An arginine on an exposed strand is the landmark of this site, offering a binder both a positive charge and a stretch of backbone to pair with. It belongs to the target, a bacterial DUF5615 domain-containing protein, and the binder is a nanobody.

Target sequence: MRILLDEDIPIRFRLHFQKEVNVETVEYRGWKGLKNGALLYAAQEHFDVLVTMDNNIPDQQPLQRFKLSVVILRAPSKRLEDLLKLMPELESILSGLQVGQAVRIYPPE

Starting nanobody: DVQLVESGGGLVQPGGSLRLSCAASGDTSRIIATGWYRQAPGKQRELVATITSGGILMYADSVKGRFTISRDNAKNTVYLQMNSLRPEDTAVYYCNAEARLTRRVNKLYWGQGTLVTVSS

Structure prediction before any mutation:
């Protein structure tokens, strides 16, 4: 499974995956600043899942037309500490994601 | 899973009215919010109206006072009553739902869309 972290995710979040997955960042790929449609078109050829904090992507983009899934992290902040609270649920759903699916994950509180 | 089917689109003259329906089936007890979105040619999809399971309503500024979202829980159907229609309301209208998968994870579902054309 190939995972892309959107530019609003702290780079160090990549280092905390417990499962054996392939994780890259938008910054490492050189895709920083791409609009959501362009990002999705580029990412679907190389990745299975986009992880982002951008709540608007599933509203603005017809995800059923793309070859990847989107996971939206609804953390209270962009701080690594807050995002890491969502990691257990993120990892638990990875195997069950369907192509073109959008999922929102909320903090444990 | 949840399935959504929109209906009620069509051709209408300016000033006319249409009522869109979004019928939900499947695990409908898990739905926490249903909304209407629209996409005009060459534009991004935009929010029109939402209704939560708790009855909280939200409207885009462009449709306030003209459109009304409502829900019939017995039929698992959400309606969009569209009055005083204008040519700029021409779009494909999509229903979406957010449904609880687990306590902390929600899935998003979309219908196929129904075309509304407002023209003389």

None of these binders has been made or assayed, so every structure and binding effect here is a prediction. Numbering runs sequentially along each chain rather than following an antibody scheme.

The arginine is target R104, which forms a salt bridge with binder E98. The binder's CDR3 runs alongside it, with binder R104, N106 and L108 making backbone hydrogen bonds to target Y106, R104 and A102, respectively. Binder framework residues Y37, R45 and W110 gather around target D59. Each variant is built on, and compared with, the best design so far, called the incumbent.

## Variant 1: K107R

Binder K107, in CDR3, lies against target Q101 and V103. Changing it to arginine leaves the score about level, and the starting design stays. The arginine keeps Q101 but loses V103, and one long cation appears to serve about as well as the other.

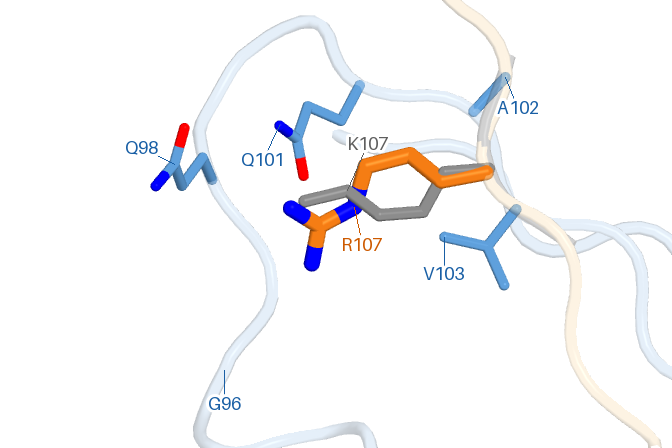
K107R near target Q101 and V103, with the old side chain gray, the new one orange and target residues blue. Throughout, dashed lines are the polar contacts of just the one model drawn; some don't hold up in repeat predictions, and the text doesn't count them.

## Variant 2: V105E and L108W

Binder V105 rests on target E89, I93 and I105, while binder L108 sits among target P58, A102 and R104. Changing both is expected to hurt badly. No reliable pose emerges. Glutamate would put a negative charge beside target E89, and tryptophan may overfill the leucine's space; either could be responsible.

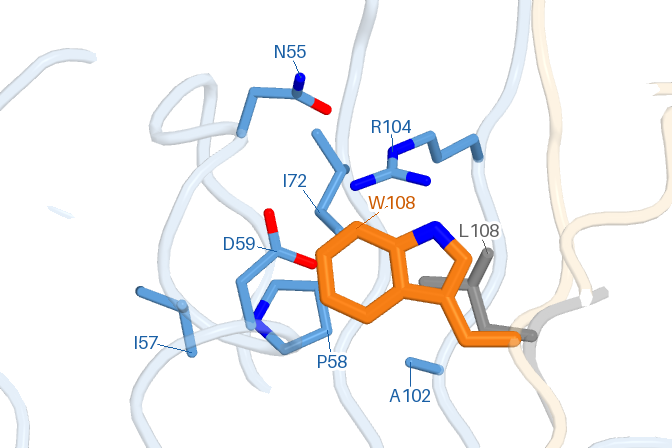
L108W near target P58, A102 and R104, with the variant laid onto the earlier design's pose.

## Variant 3: N106Y and L108V

Binder N106 pairs through its backbone with target R104, and L108 does so with target A102. This variant is far inferior by the score, and its placement is uncertain. Valine may be too short to reach target P58, or tyrosine may crowd the paired strands.

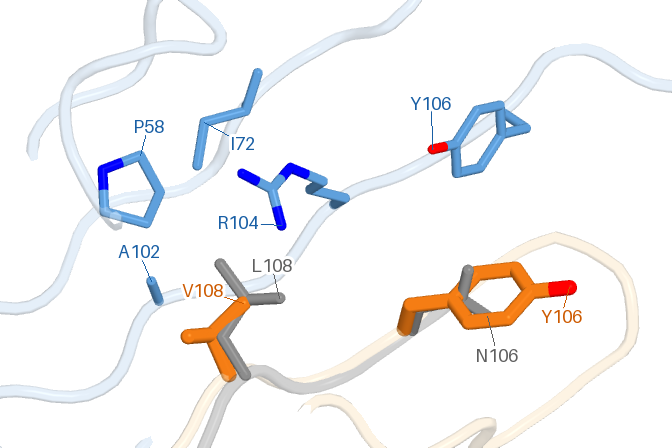
L108V and N106Y near target P58, A102, R104 and Y106.

## Variant 4: R104Y and L108D

Binder R104 touches target E89 and P108 and pairs with the backbone of target Y106; binder L108 covers target P58, A102 and R104. The variant comes out roughly even, so the incumbent stands.

The nanobody adopts a different pose, however. The tyrosine meets target I93 and G96 and makes a backbone hydrogen bond to Q101, while the aspartate forms a salt bridge with target R104. These contacts may offset the lost ones, but they say little about what suits the original pose.

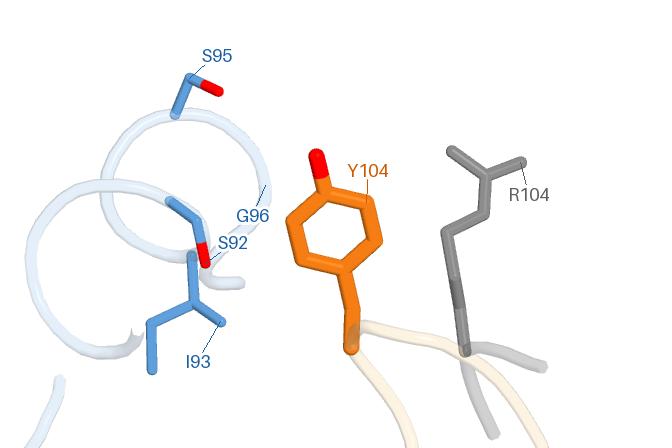
R104Y near target S92, I93, S95 and G96, with the old binder laid onto the new pose.

## Variant 5: V105P and L108F

These changes replace the binder valine on target E89, I93 and I105 and the leucine beside target P58. Together they are expected to hurt. The pose shifts, leaving proline without a lasting contact and phenylalanine just grazing target R104. Proline restricts the backbone and lacks an amide hydrogen, which plausibly disturbs the strand, though the larger ring at 108 may also contribute.

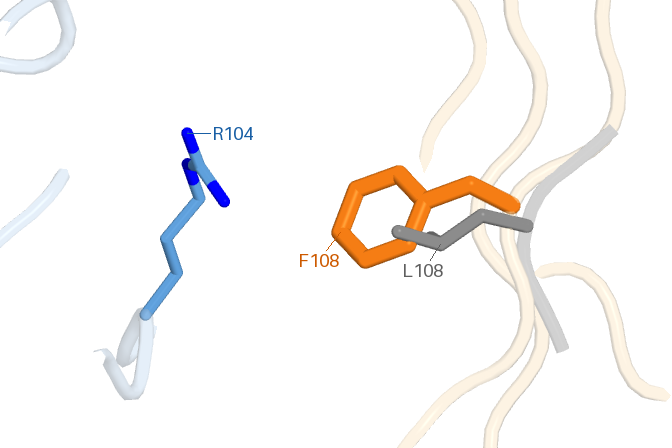
L108F near target R104, with the old binder laid onto the new pose.

## Variant 6: T102Y and L108Y

Binder T102, in CDR3, only brushes target E89, whereas L108 is well seated against target P58, A102 and R104. The double tyrosine is inferior by the score. In an altered pose, binder Y102 finds no steady partner and Y108 hydrogen-bonds to target R104. That seems a poor trade for the leucine's packing and backbone pairing.

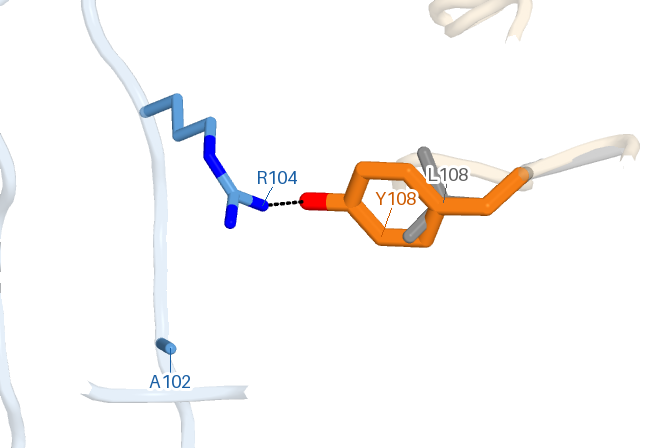
L108Y near target A102 and R104, with the old binder laid onto the new pose.

## Variant 7: R104Y

Here the binder arginine lying on target E89 and P108 is the only residue changed. Tyrosine is expected to hurt, and the complex cannot be modelled with confidence. A broad, rigid ring may fit this spot less well than a flexible aliphatic chain.

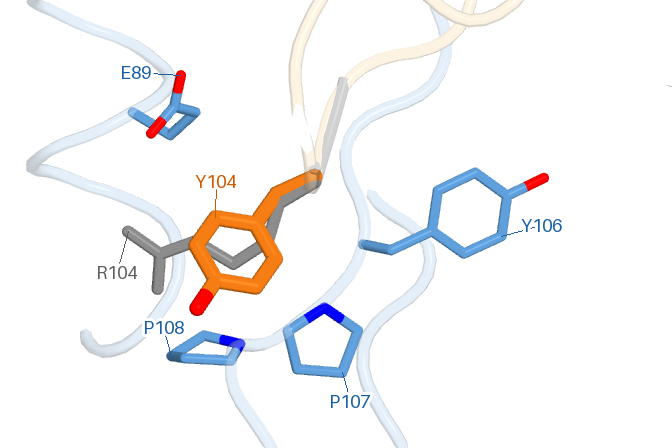
R104Y near target E89, Y106, P107 and P108.

## Variant 8: K107V

The binder lysine against target Q101 and V103 now becomes valine. This variant is superior by the score and becomes the incumbent. Valine touches only Q101, so added contact does not explain the gain. Its beta-branched side chain favors an extended backbone and may help hold CDR3 in shape for pairing.

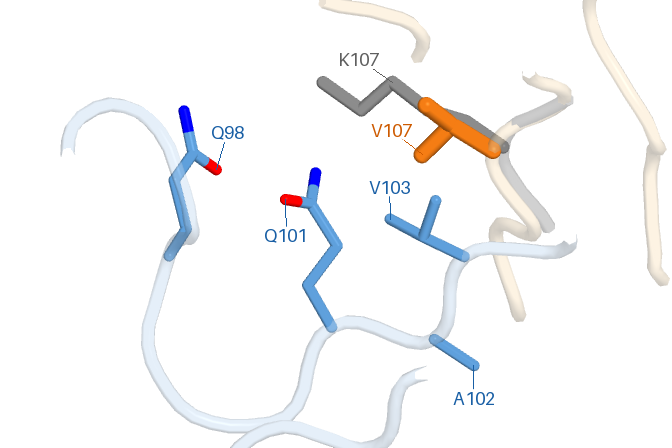
K107V near target Q98, Q101, A102 and V103.

## Variant 9: R104Y and L108D

The changes from variant 4 return with V107 in place, again removing the binder's side-chain contacts around target P108 and P58. This time the result is far inferior by the score, with no dependable pose. The alternative arrangement seen earlier may have been fragile, a reminder that changes need not behave alike in different backgrounds.

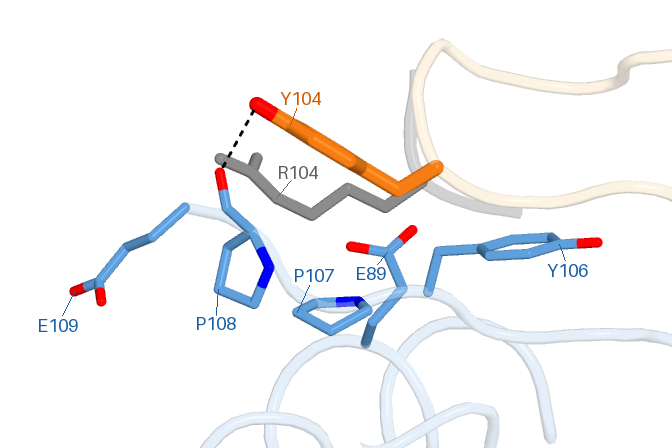
R104Y near target E89, Y106, P108 and E109.

## Variant 10: M58K and R104L

Binder M58, in CDR2, has no stable contact with the target, and binder R104 lies on target E89 and P108. The pair is expected to help, and both changes carry forward.

K58 also stays clear of the target. Leucine preserves the arginine's packing and its backbone bond to target Y106, and binder V107 picks up target V103. A nonpolar side chain apparently suffices beside target P108, although neither change can be credited alone.

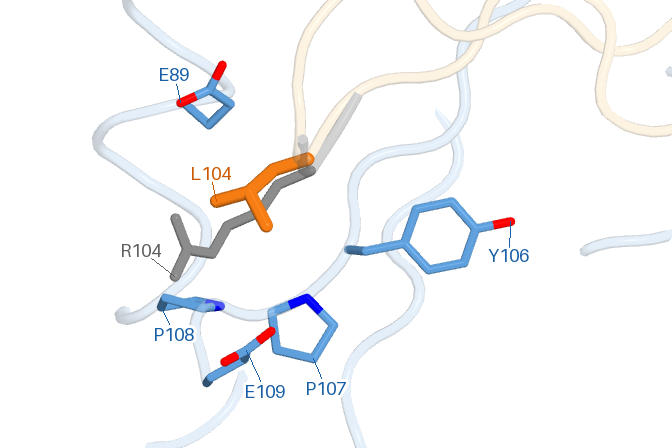
R104L near target E89, Y106, P108 and E109.

## Variant 11: L104I and N106W

Binder L104 packs against target E89 and P108, while binder N106 pairs with target R104 and now also touches target Y106. By the score, this variant is greatly inferior, and no trustworthy pose is found. As in variant 3, an aromatic at binder 106 accompanies the loss of the pose, which suggests crowding. Isoleucine's different branching could matter too.

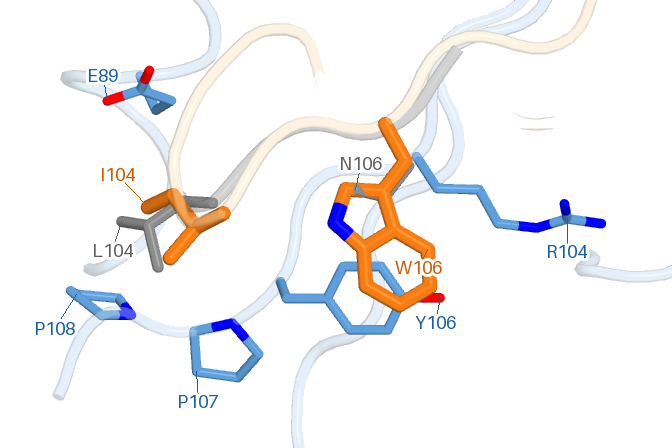
L104I and N106W near target E89, R104, Y106 and P108.

## Variant 12: E98D

Binder E98, in CDR3, forms the salt bridge with target R104 and a hydrogen bond to target Y106. Shortening it by one methylene is expected to hurt.

Aspartate hardly reaches the arginine and loses the tyrosine. Binder V107 and L108 also lose their packing on target V103 and R104, respectively, and a new bond from binder W110 to the backbone of target P58 does not compensate. With the charge unchanged, reach is the likely issue.

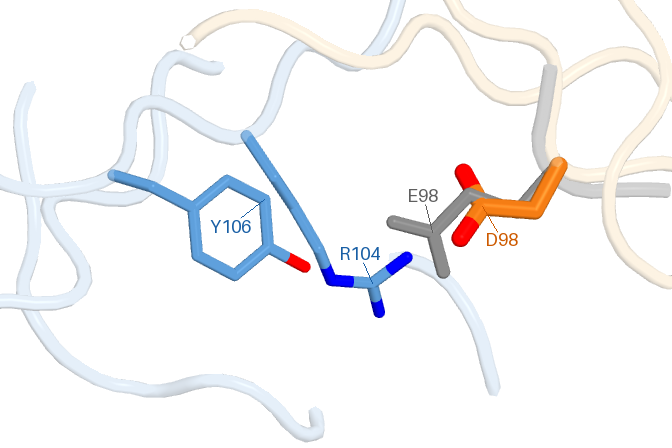
E98D near target R104 and Y106.

## Variant 13: I56T and N106G

Binder I56, in CDR2, makes no persistent target contact; binder N106 bonds to the backbone of target R104 and leans on target Y106. The variant proves superior by the score and takes over as incumbent.

T56 remains off the interface, and glycine keeps the backbone bond. Binder R45 gives up packing on target P62 but gains hydrogen bonds to the backbone of target P58, D59 and Q61. Removing the asparagine side chain may let the nanobody settle differently, though a contribution from I56T cannot be excluded.

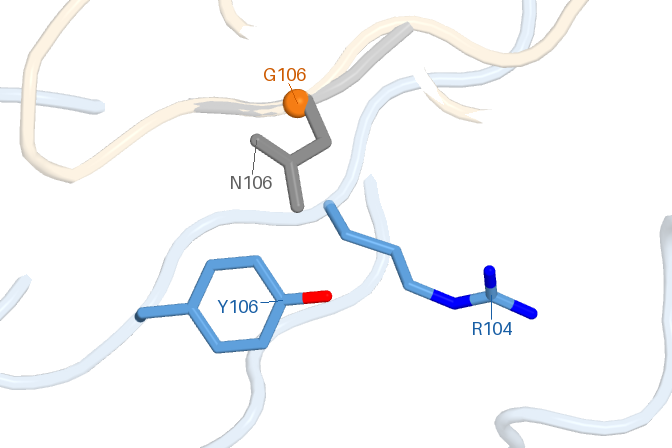
N106G near target R104 and Y106.

## Variant 14: V105I and V107A

In the incumbent, binder V105 contacts target E89 and I93, and binder V107 contacts target Q101. Enlarging one and trimming the other is expected to make little difference, so neither change is kept. Isoleucine adds target V103, while alanine only skims Q101, A102 and V103. Both may be tolerated, or a gain may cancel a loss.

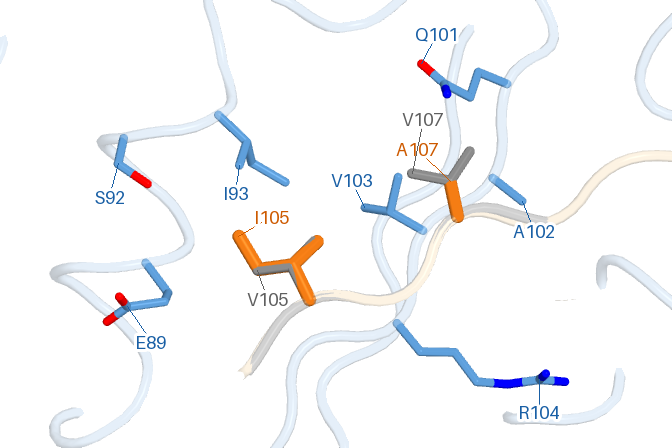
V105I and V107A near target E89, I93, Q101 and V103.

## Variant 15: L104M and L108P

These binder leucines sit at opposite ends of the paired strand, L104 by target P108 and L108 by target P58. Replacing them is expected to hurt severely.

Methionine retains the contacts at 104 and adds target L86. Proline keeps only its packing on target A102 and loses the backbone bond, while binder V105 and V107 lose target I93 and Q101, respectively. Lacking an amide hydrogen to donate, proline is the likelier cause.

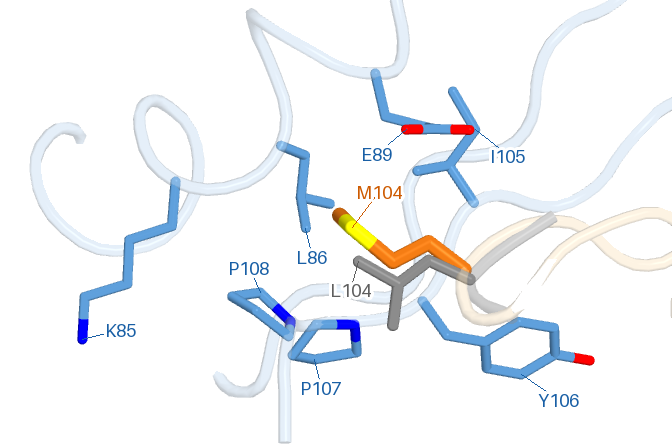
L104M near target L86, E89, Y106 and P108.

## Variant 16: R103E and V107L

Binder R103, in CDR3, makes glancing contact with target E109, and binder V107 rests on target Q101. The result is inferior by the score. Glutamate has no steady contact, and leucine lies on target V103 instead of Q101. The charge reversal may be unwelcome near target E109, or leucine may support the strand less well than valine.

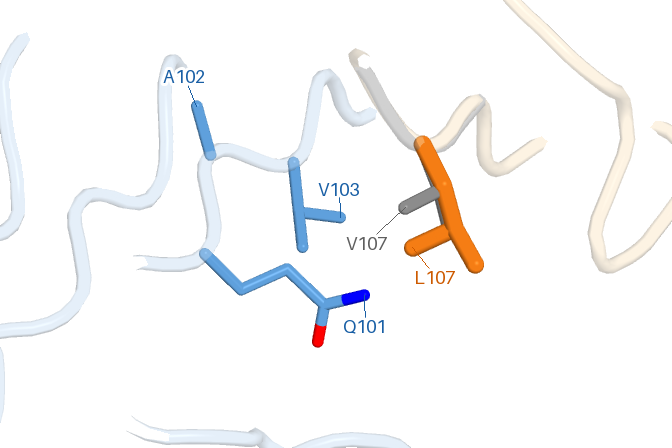
V107L near target Q101, A102 and V103.

## Variant 17: V105T and G106D

Binder V105 sits on target E89 and I93, next to G106 and its backbone bond to target R104. These polar changes are expected to hurt, and the incumbent holds.

Threonine hydrogen-bonds to target E89 and packs on V103 and I105, but leaves I93. Aspartate keeps the backbone bond and touches target Y106. Binder E98 loses its hydrogen bond to that tyrosine, and binder R45 loses its bonds to target P58 and Q61. A side chain at binder 106, especially an acidic one, may unsettle this network.

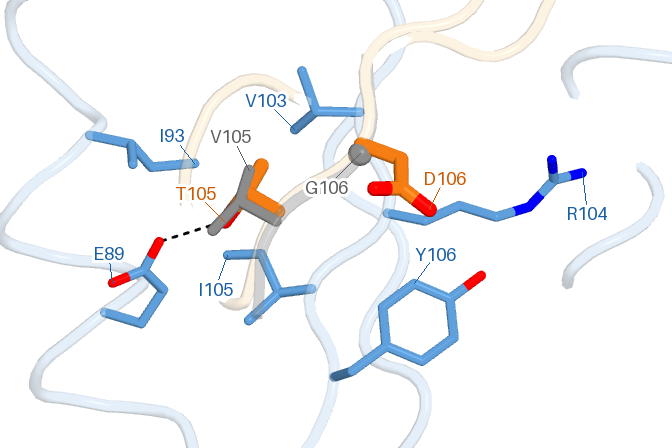
V105T and G106D near target E89, I93, R104 and Y106.

## What this target wants

The best design is variant 13, which carries I56T, M58K, R104L, N106G and K107V. It is far superior to the start by the score, and its interface is predicted with confidence.

Final nanobody: DVQLVESGGGLVQPGGSLRLSCAASGDTSRIIATGWYRQAPGKQRELVATITSGGTLKYADSVKGRFTISRDNAKNTVYLQMNSLRPEDTAVYYCNAEARLTRLVGVLYWGQGTLVTVSS

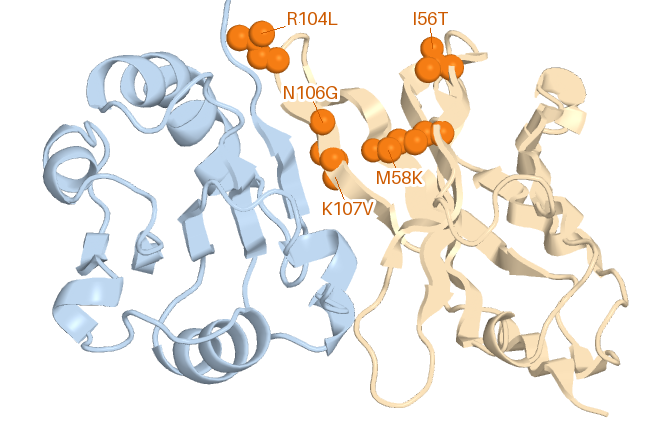
The whole final complex, with the target pale blue, the binder pale orange and side chains that differ from the start as orange spheres.

The predictions favor an extended CDR3 whose residues 104, 106 and 108 pair with the backbone of target Y106, R104 and A102. Binder 98 is best as glutamate, long enough to reach target R104 and Y106. Beside the strand, binder Y37, Q44, R45 and W110 cover the target's P58 to Q61 segment, though none of them was varied.

Along the strand, the favored binder side chains are modest and mostly nonpolar: leucine at 104 against target P108, valine or perhaps isoleucine at 105 against I93, glycine at 106, valine at 107 and leucine at 108 against P58. No variant replacing L108 comes out ahead, although each carries a second change.

The predictions disfavor shortening binder E98, aromatics at 104, 106 or 108, proline within the strand, and acidic residues at 103, 105 or 106. Apart from E98D and R104Y, those cautions rest on paired changes and are less certain.